# Designing a minibinder for a Leptospira GatB/YqeY protein

The target is a GatB/YqeY domain-containing protein from Leptospira.

Target sequence: MSVSQRQLKLIKEAAELLVMEHRLTSEEAVLVISTAIKKELSIRNTNFEKLETGSKIERTSFTRNVVKSVQDALEANPYWRSHNLDKSIDNFYRVLHKHWD

Starting binder sequence: SLPSLDELLDPDIEATPESIEEVARRIKEAEEAGDEERERRLVRVAMRLIFELARRKGGSPEALAEIVWGVDDPAVHDAMLAAAPAQ

Every structure and verdict here comes from computed predictions of the interface, not from measurements of binding.

## 1. H77E/D78W

In binder helix 5, H77 rests against target T35, K38 and K39, while D78 forms a salt bridge with that same K39. What does H77E/D78W do?

Prediction: The pair is predicted to be severely damaging, so the starting binder remains the parent sequence. The mutant cannot be placed reliably on the target. Losing the salt bridge and adding a bulky ring may contribute, but the two mutations cannot be judged separately.

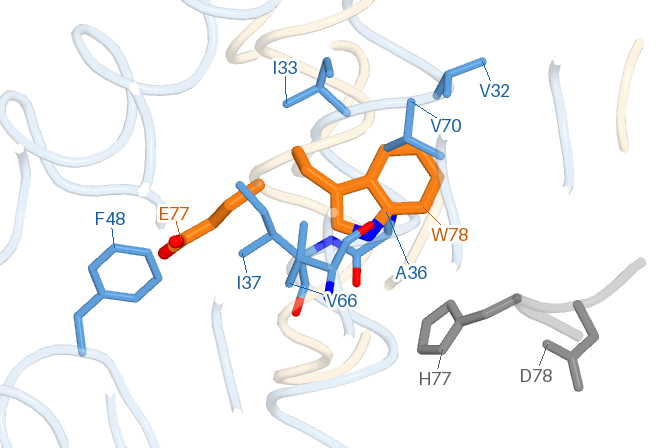
H77E/D78W overlaid on the parent's pose, with old side chains in gray, new ones in orange and target residues, including V32, A36 and I37, in blue. Only one of the repeated predictions is pictured each time, with dashes for its possible hydrogen bonds; the text goes by what most predictions agree on, which may be fewer bonds.

## 2. M80I

Binder M80, also in helix 5, contacts target T35. Does the branched side chain of M80I make a difference?

Prediction: It is predicted to be tolerated, with essentially no change, and the parent sequence keeps methionine. I80 reaches target L31 as well as T35, suggesting that either hydrophobic residue serves here.

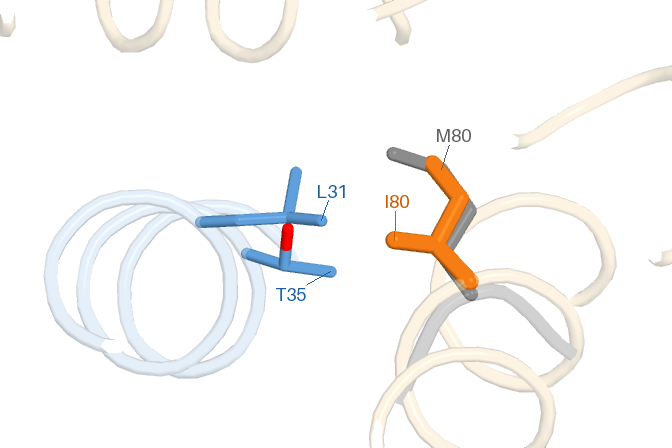
M80I beside target L31 and T35.

## 3. L64K/L81I

Binder L64 in helix 4 lies against target E27, V30 and L31, and binder L81 in helix 5 meets target V32 and T35. How does L64K/L81I fare?

Prediction: This mutant is predicted to be very damaging, and its binding mode is uncertain. Lysine may put a charge against nonpolar surface, while isoleucine branches closer to the backbone than leucine and may fit differently.

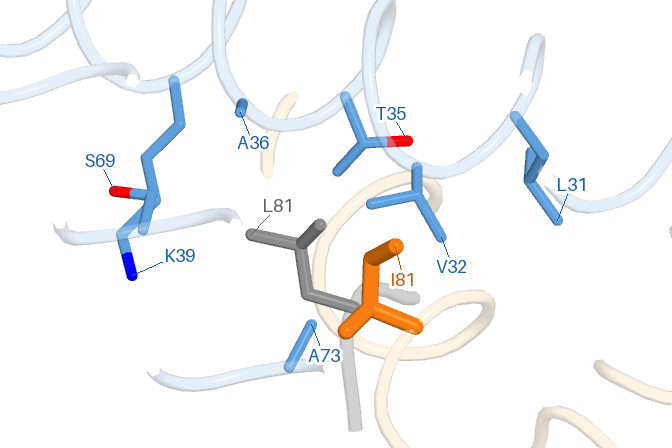
L81I with target residues including V32, T35 and A36.

## 4. E66Q/W69L

In binder helix 4, E66 contacts target S2 and V3 and hydrogen-bonds to the V3 backbone. Binder W69 spans target V3, Q7, I37, K38 and L41 and hydrogen-bonds to the S34 backbone. What follows from E66Q/W69L?

Prediction: The change is predicted to be damaging. No dependable complex emerges. Glutamine removes a charge, and leucine lacks tryptophan's reach and side-chain hydrogen-bond donor, so either could contribute.

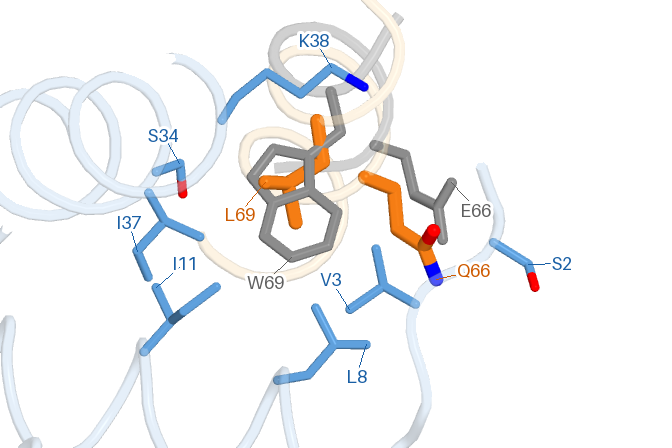
E66Q/W69L near target S2, V3, S34, I37 and K38.

## 5. E62R/Q87H

Binder E62 in helix 4 touches target L8, while the binder's terminal Q87 only grazes target E28. What is the effect of E62R/Q87H?

Prediction: Together they are predicted to be highly damaging, leaving no trustworthy contacts to inspect. Reversing the charge at position 62 may cause repulsion from nearby target K12, though Q87H could also matter.

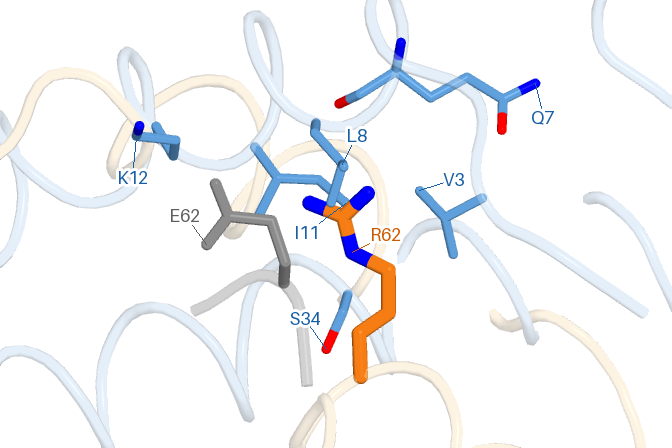
E62R overlaid on the parent's pose, with target L8, I11 and K12.

## 6. L64A/L81S

Binder L64 covers target E27, V30 and L31, and binder L81 covers target V32 and T35. What happens when L64A/L81S shortens both?

Prediction: Shortening them is predicted to be severely damaging. The model finds no convincing placement, plausibly because alanine and serine bury much less of the target's hydrophobic helix face.

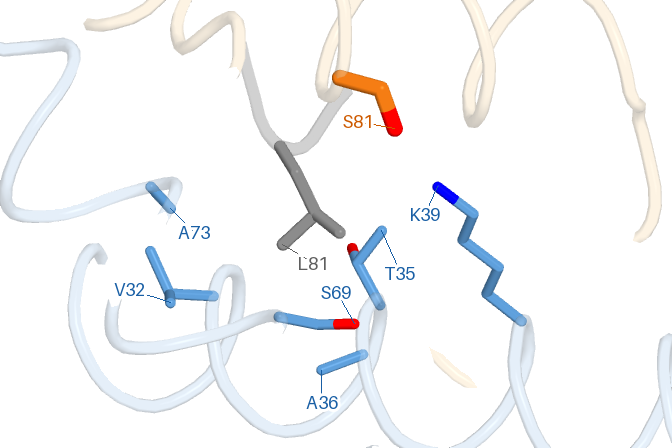
L81S with target V32, T35 and A36.

## 7. P61A/L64Y

In binder helix 4, P61 meets target K12 and V30, and L64 meets target E27, V30 and L31. How does P61A/L64Y compare with the parent sequence?

Prediction: It is predicted to be strongly damaging, with no reliable bound structure. Tyrosine may crowd the leucine's site, or removing proline may alter the local shape of the helix.

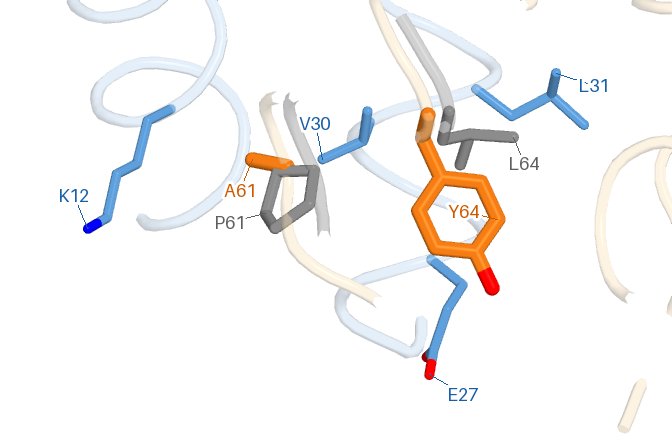
P61A/L64Y beside target K12, E27, V30 and L31.

## 8. E66M

Binder E66 sits against target S2 and V3, hydrogen-bonding to the latter's backbone. What does the single mutation E66M do?

Prediction: E66M alone is predicted to be very damaging. The binder's position becomes uncertain. Methionine offers length but no carboxylate, which suggests that charge or hydrogen bonding matters near the target's N-terminus.

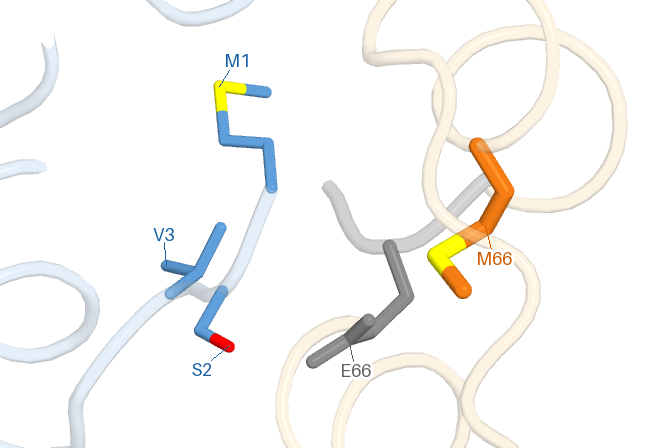
E66M with target M1, S2 and V3.

## 9. L64R/A65V

Binder L64 contacts target E27, V30 and L31. Its helix 4 neighbor A65 lightly brushes target V3, L8, I11, V30 and S34. What comes of L64R/A65V?

Prediction: The combination is predicted to be damaging. R64 makes a salt bridge with target E27 and keeps V30 but loses L31, while V65 fits against target V3, I11 and S34. Binder W69 also loses target L41. The new interactions may not repay the lost hydrophobic packing.

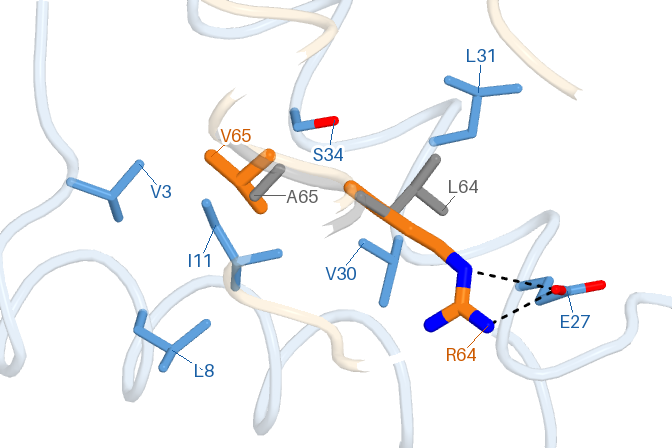
L64R/A65V among target V3, I11, E27, V30, L31 and S34.

## 10. H77M

The ring of binder H77 lies along target T35, K38 and K39. How does H77M fare?

Prediction: Methionine is predicted to be damaging here. It touches the same target residues, while binder W69 gains target M1 and binder P74 loses target I43. These contacts do not clearly explain the result, though a polar ring may suit the threonine and lysines better.

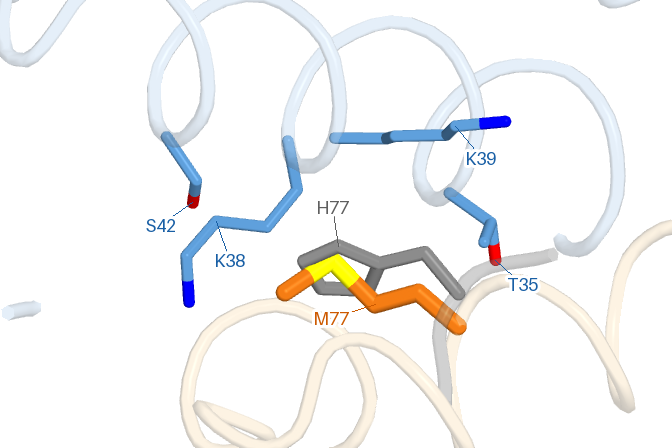
H77M next to target T35, K38, K39 and S42.

## 11. F51L/P85A

Binder F51 in helix 3 leans on target E27 and L31. Binder P85 in helix 5 contacts target N77 and W80, with a backbone hydrogen bond to N77. What does F51L/P85A bring?

Prediction: This mutant is predicted to be advantageous and becomes the parent sequence. L51 only skims target E27 and L31, while A85 keeps the backbone bond and now sits against target A73. Binder W69 loses target Q7. Alanine may suit the helix better than proline, but neither mutation can be credited alone.

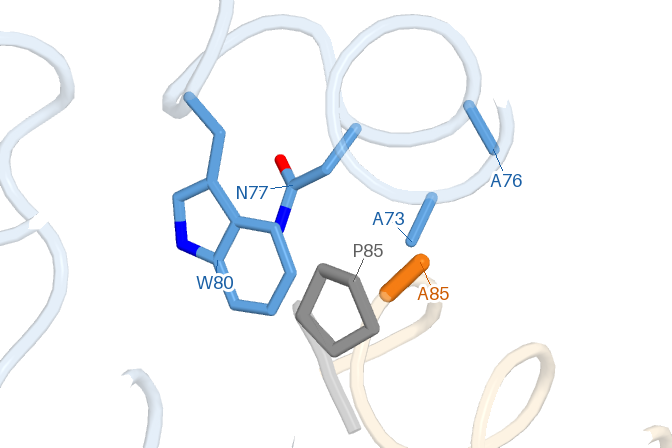
P85A with target A73, A76, N77 and W80.

## 12. P61D/W69K

Binder P61 touches target K12 and V30. Binder W69 now contacts target V3, I11, S34, I37 and K38, with a backbone hydrogen bond to K38. What happens with the charged pair P61D/W69K?

Prediction: The pair is predicted to be severely damaging, and the complex cannot be modelled with confidence. Both mutations bring charges toward partly nonpolar surfaces, where shedding water is probably costly.

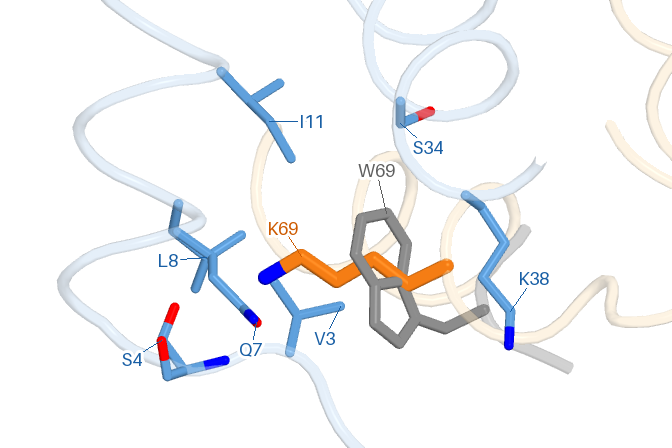
W69K overlaid on the parent's pose, with target V3, I11, S34 and K38.

## 13. W69M/V71I

Binder W69 occupies the patch around target V3, I11, S34, I37 and K38, while binder loop residue V71 just reaches target K38 and S42. How does W69M/V71I compare?

Prediction: It is predicted to be advantageous, and both mutations enter the parent sequence. M69 keeps that patch apart from I11, along with the backbone bond to target K38. I71 remains peripheral, and binder P61 loses target V30. The contacts reveal no obvious gain; flexible methionine may fit more easily, or isoleucine may support the loop.

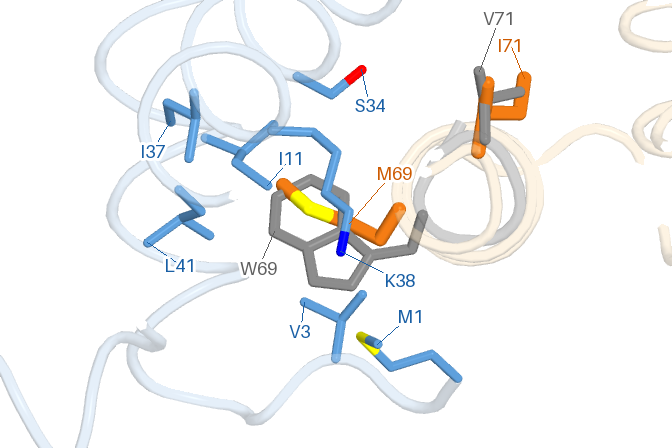
W69M/V71I with target V3, I11, S34, I37 and K38.

## 14. L81Y

Binder L81 nestles against target V32 and T35. What does the aromatic ring of L81Y do there?

Prediction: This single mutation is predicted to be highly damaging. No credible docked arrangement results, suggesting that the site has too little room for tyrosine or no partner for its hydroxyl.

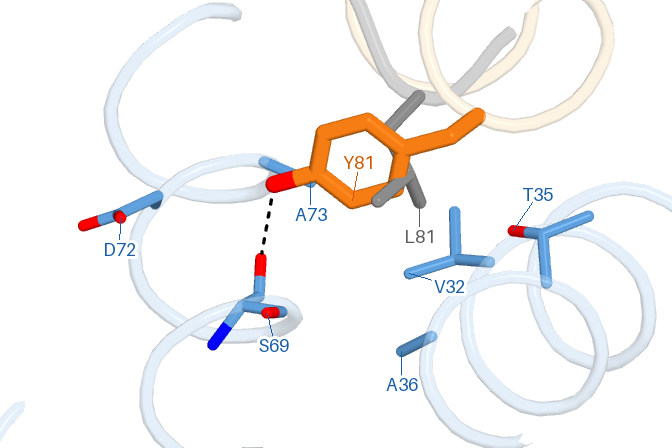
L81Y among target V32, T35, A36, S69 and A73.

## 15. D78E/A84S

In binder helix 5, D78 contacts and pairs with target K39, while A84 makes only glancing contact with target L31, V32, N77 and W80. What is the effect of D78E/A84S?

Prediction: The mutant is predicted to be damaging. E78 keeps the salt bridge but loses its packing against target K39, and S84 stays as marginal as alanine. Binder L81 gains target A36, and binder Q87 hydrogen-bonds to target E28. Looser packing at 78 or a hydroxyl near hydrophobic residues may outweigh those additions.

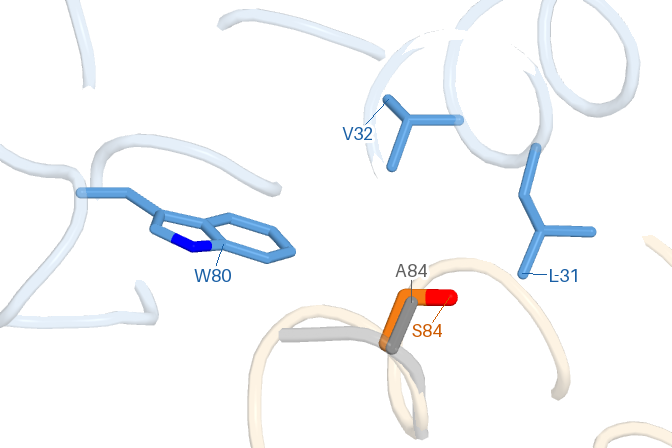
A84S facing target L31, V32 and W80.

## 16. E66Y

In the current parent sequence, binder E66 rests on target V3. How does E66Y fare?

Prediction: Tyrosine is predicted to be very damaging. It hardly reaches target V3, and a salt bridge between binder R55 and target E27 disappears. As with E66M, losing the carboxylate near the target's N-terminus is a plausible cause.

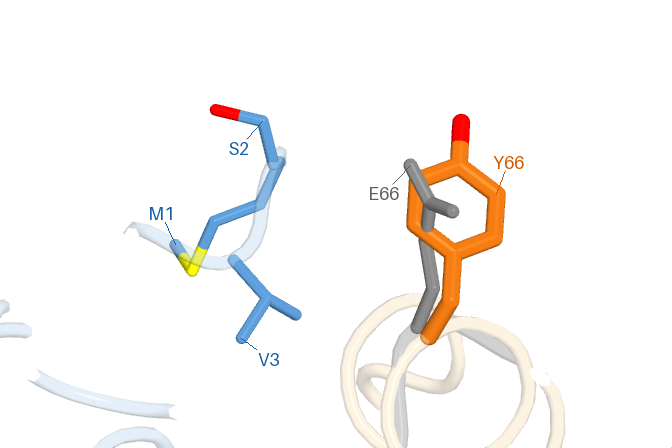
E66Y near target M1, S2 and V3.

## 17. A84L

Binder A84 sits at the edge of contact with target L31, V32, N77 and W80. What happens when A84L enlarges it?

Prediction: Leucine is predicted to be advantageous and joins the parent sequence. L84 presses against target L31 and V32, probably covering hydrophobic surface that alanine leaves open. Binder R55 again loses its salt bridge to target E27, so that pairing appears dispensable.

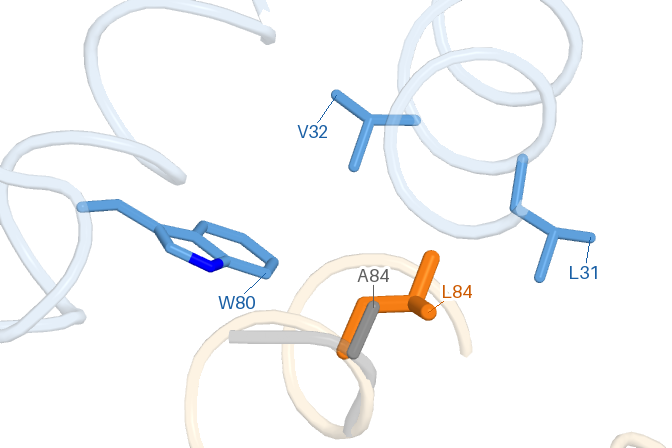
A84L facing target L31, V32 and W80.

## 18. L64Y/A65L

Binder L64 still covers target E27, V30 and L31, and binder A65 faintly touches target V3, L8, I11, V30 and S34. What happens when L64Y/A65L enlarges both?

Prediction: The result is predicted to be damaging. Y64 keeps the leucine's partners and hydrogen-bonds to target E27, L65 meets target V3 and S34, and binder P61 regains target V30. However, binder E66 and M69 both lose target V3, so the added bulk may displace useful neighbors.

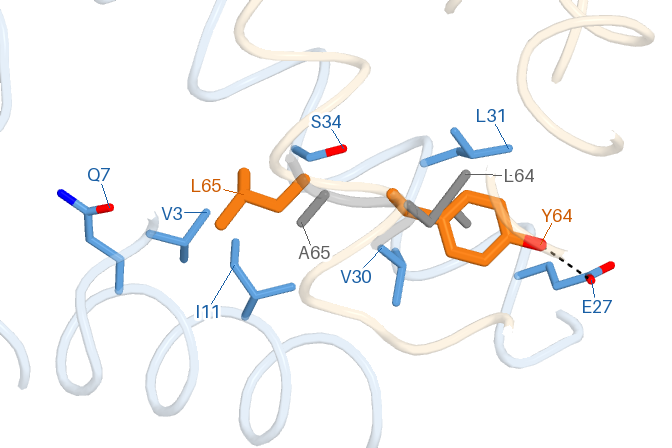
L64Y/A65L with target V3, E27, V30, L31 and S34.

## 19. E62S/D72G

Binder E62 touches target L8 and now forms a salt bridge with target K12. Binder loop residue D72 pairs with target K38 and makes a backbone hydrogen bond to target S42. What does E62S/D72G do?

Prediction: These mutations are predicted to be severely damaging and are not kept. S62 still touches target L8 and G72 retains the backbone bond, but both salt bridges vanish. Their loss is the likely cause, perhaps compounded by glycine loosening the loop.

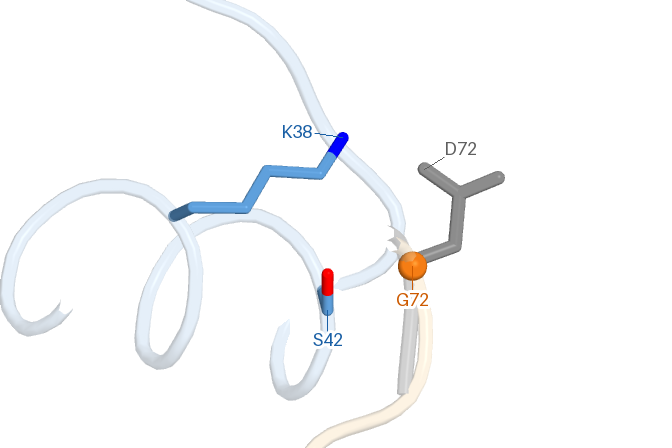
D72G beside target K38 and S42.

## The final design and what the target favors

The best design is mutant 17, which carries F51L/W69M/V71I/A84L/P85A. Its interface is modelled with confidence and is predicted to be far better than that of the starting binder.

Final binder sequence: SLPSLDELLDPDIEATPESIEEVARRIKEAEEAGDEERERRLVRVAMRLILELARRKGGSPEALAEIVMGIDDPAVHDAMLAALAAQ

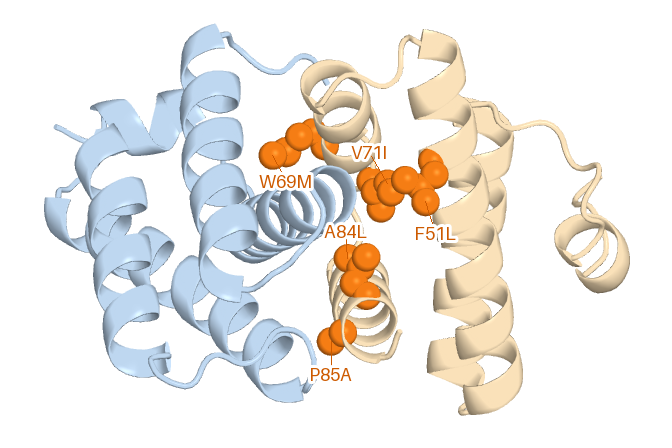
The final complex, with the target in pale blue, the binder in pale orange and side chains that differ from the start as orange spheres.

The predictions favor moderately sized hydrophobic side chains along the target helix bearing V30, L31, V32, S34, T35 and I37. The binder supplies these through L64, V68, M69, L81 and L84, supported by M47. Leucine at 84 is the only gain traced to a single mutation. Methionine at 69 is favored together with I71, and alanine at 85 together with L51.

Around this core, the predictions favor acidic binder residues facing the target's lysines: E62 for target K12, D72 for target K38 and D78 for target K39, although that evidence comes from double mutants. Single mutations support keeping binder E66 beside target V3 and binder H77 against target T35, K38 and K39. Binder position 80 accepts methionine or isoleucine.

The predictions disfavor tyrosine at binder position 81, methionine or tyrosine at 66, and methionine at 77. They also disfavor combinations that remove the salt bridges to the lysines, shrink the core leucines, put positive charge at 64 or 69, or enlarge 64 and 65 together. A new hydrogen bond or salt bridge does not ensure a better prediction, especially when it comes at the expense of existing packing.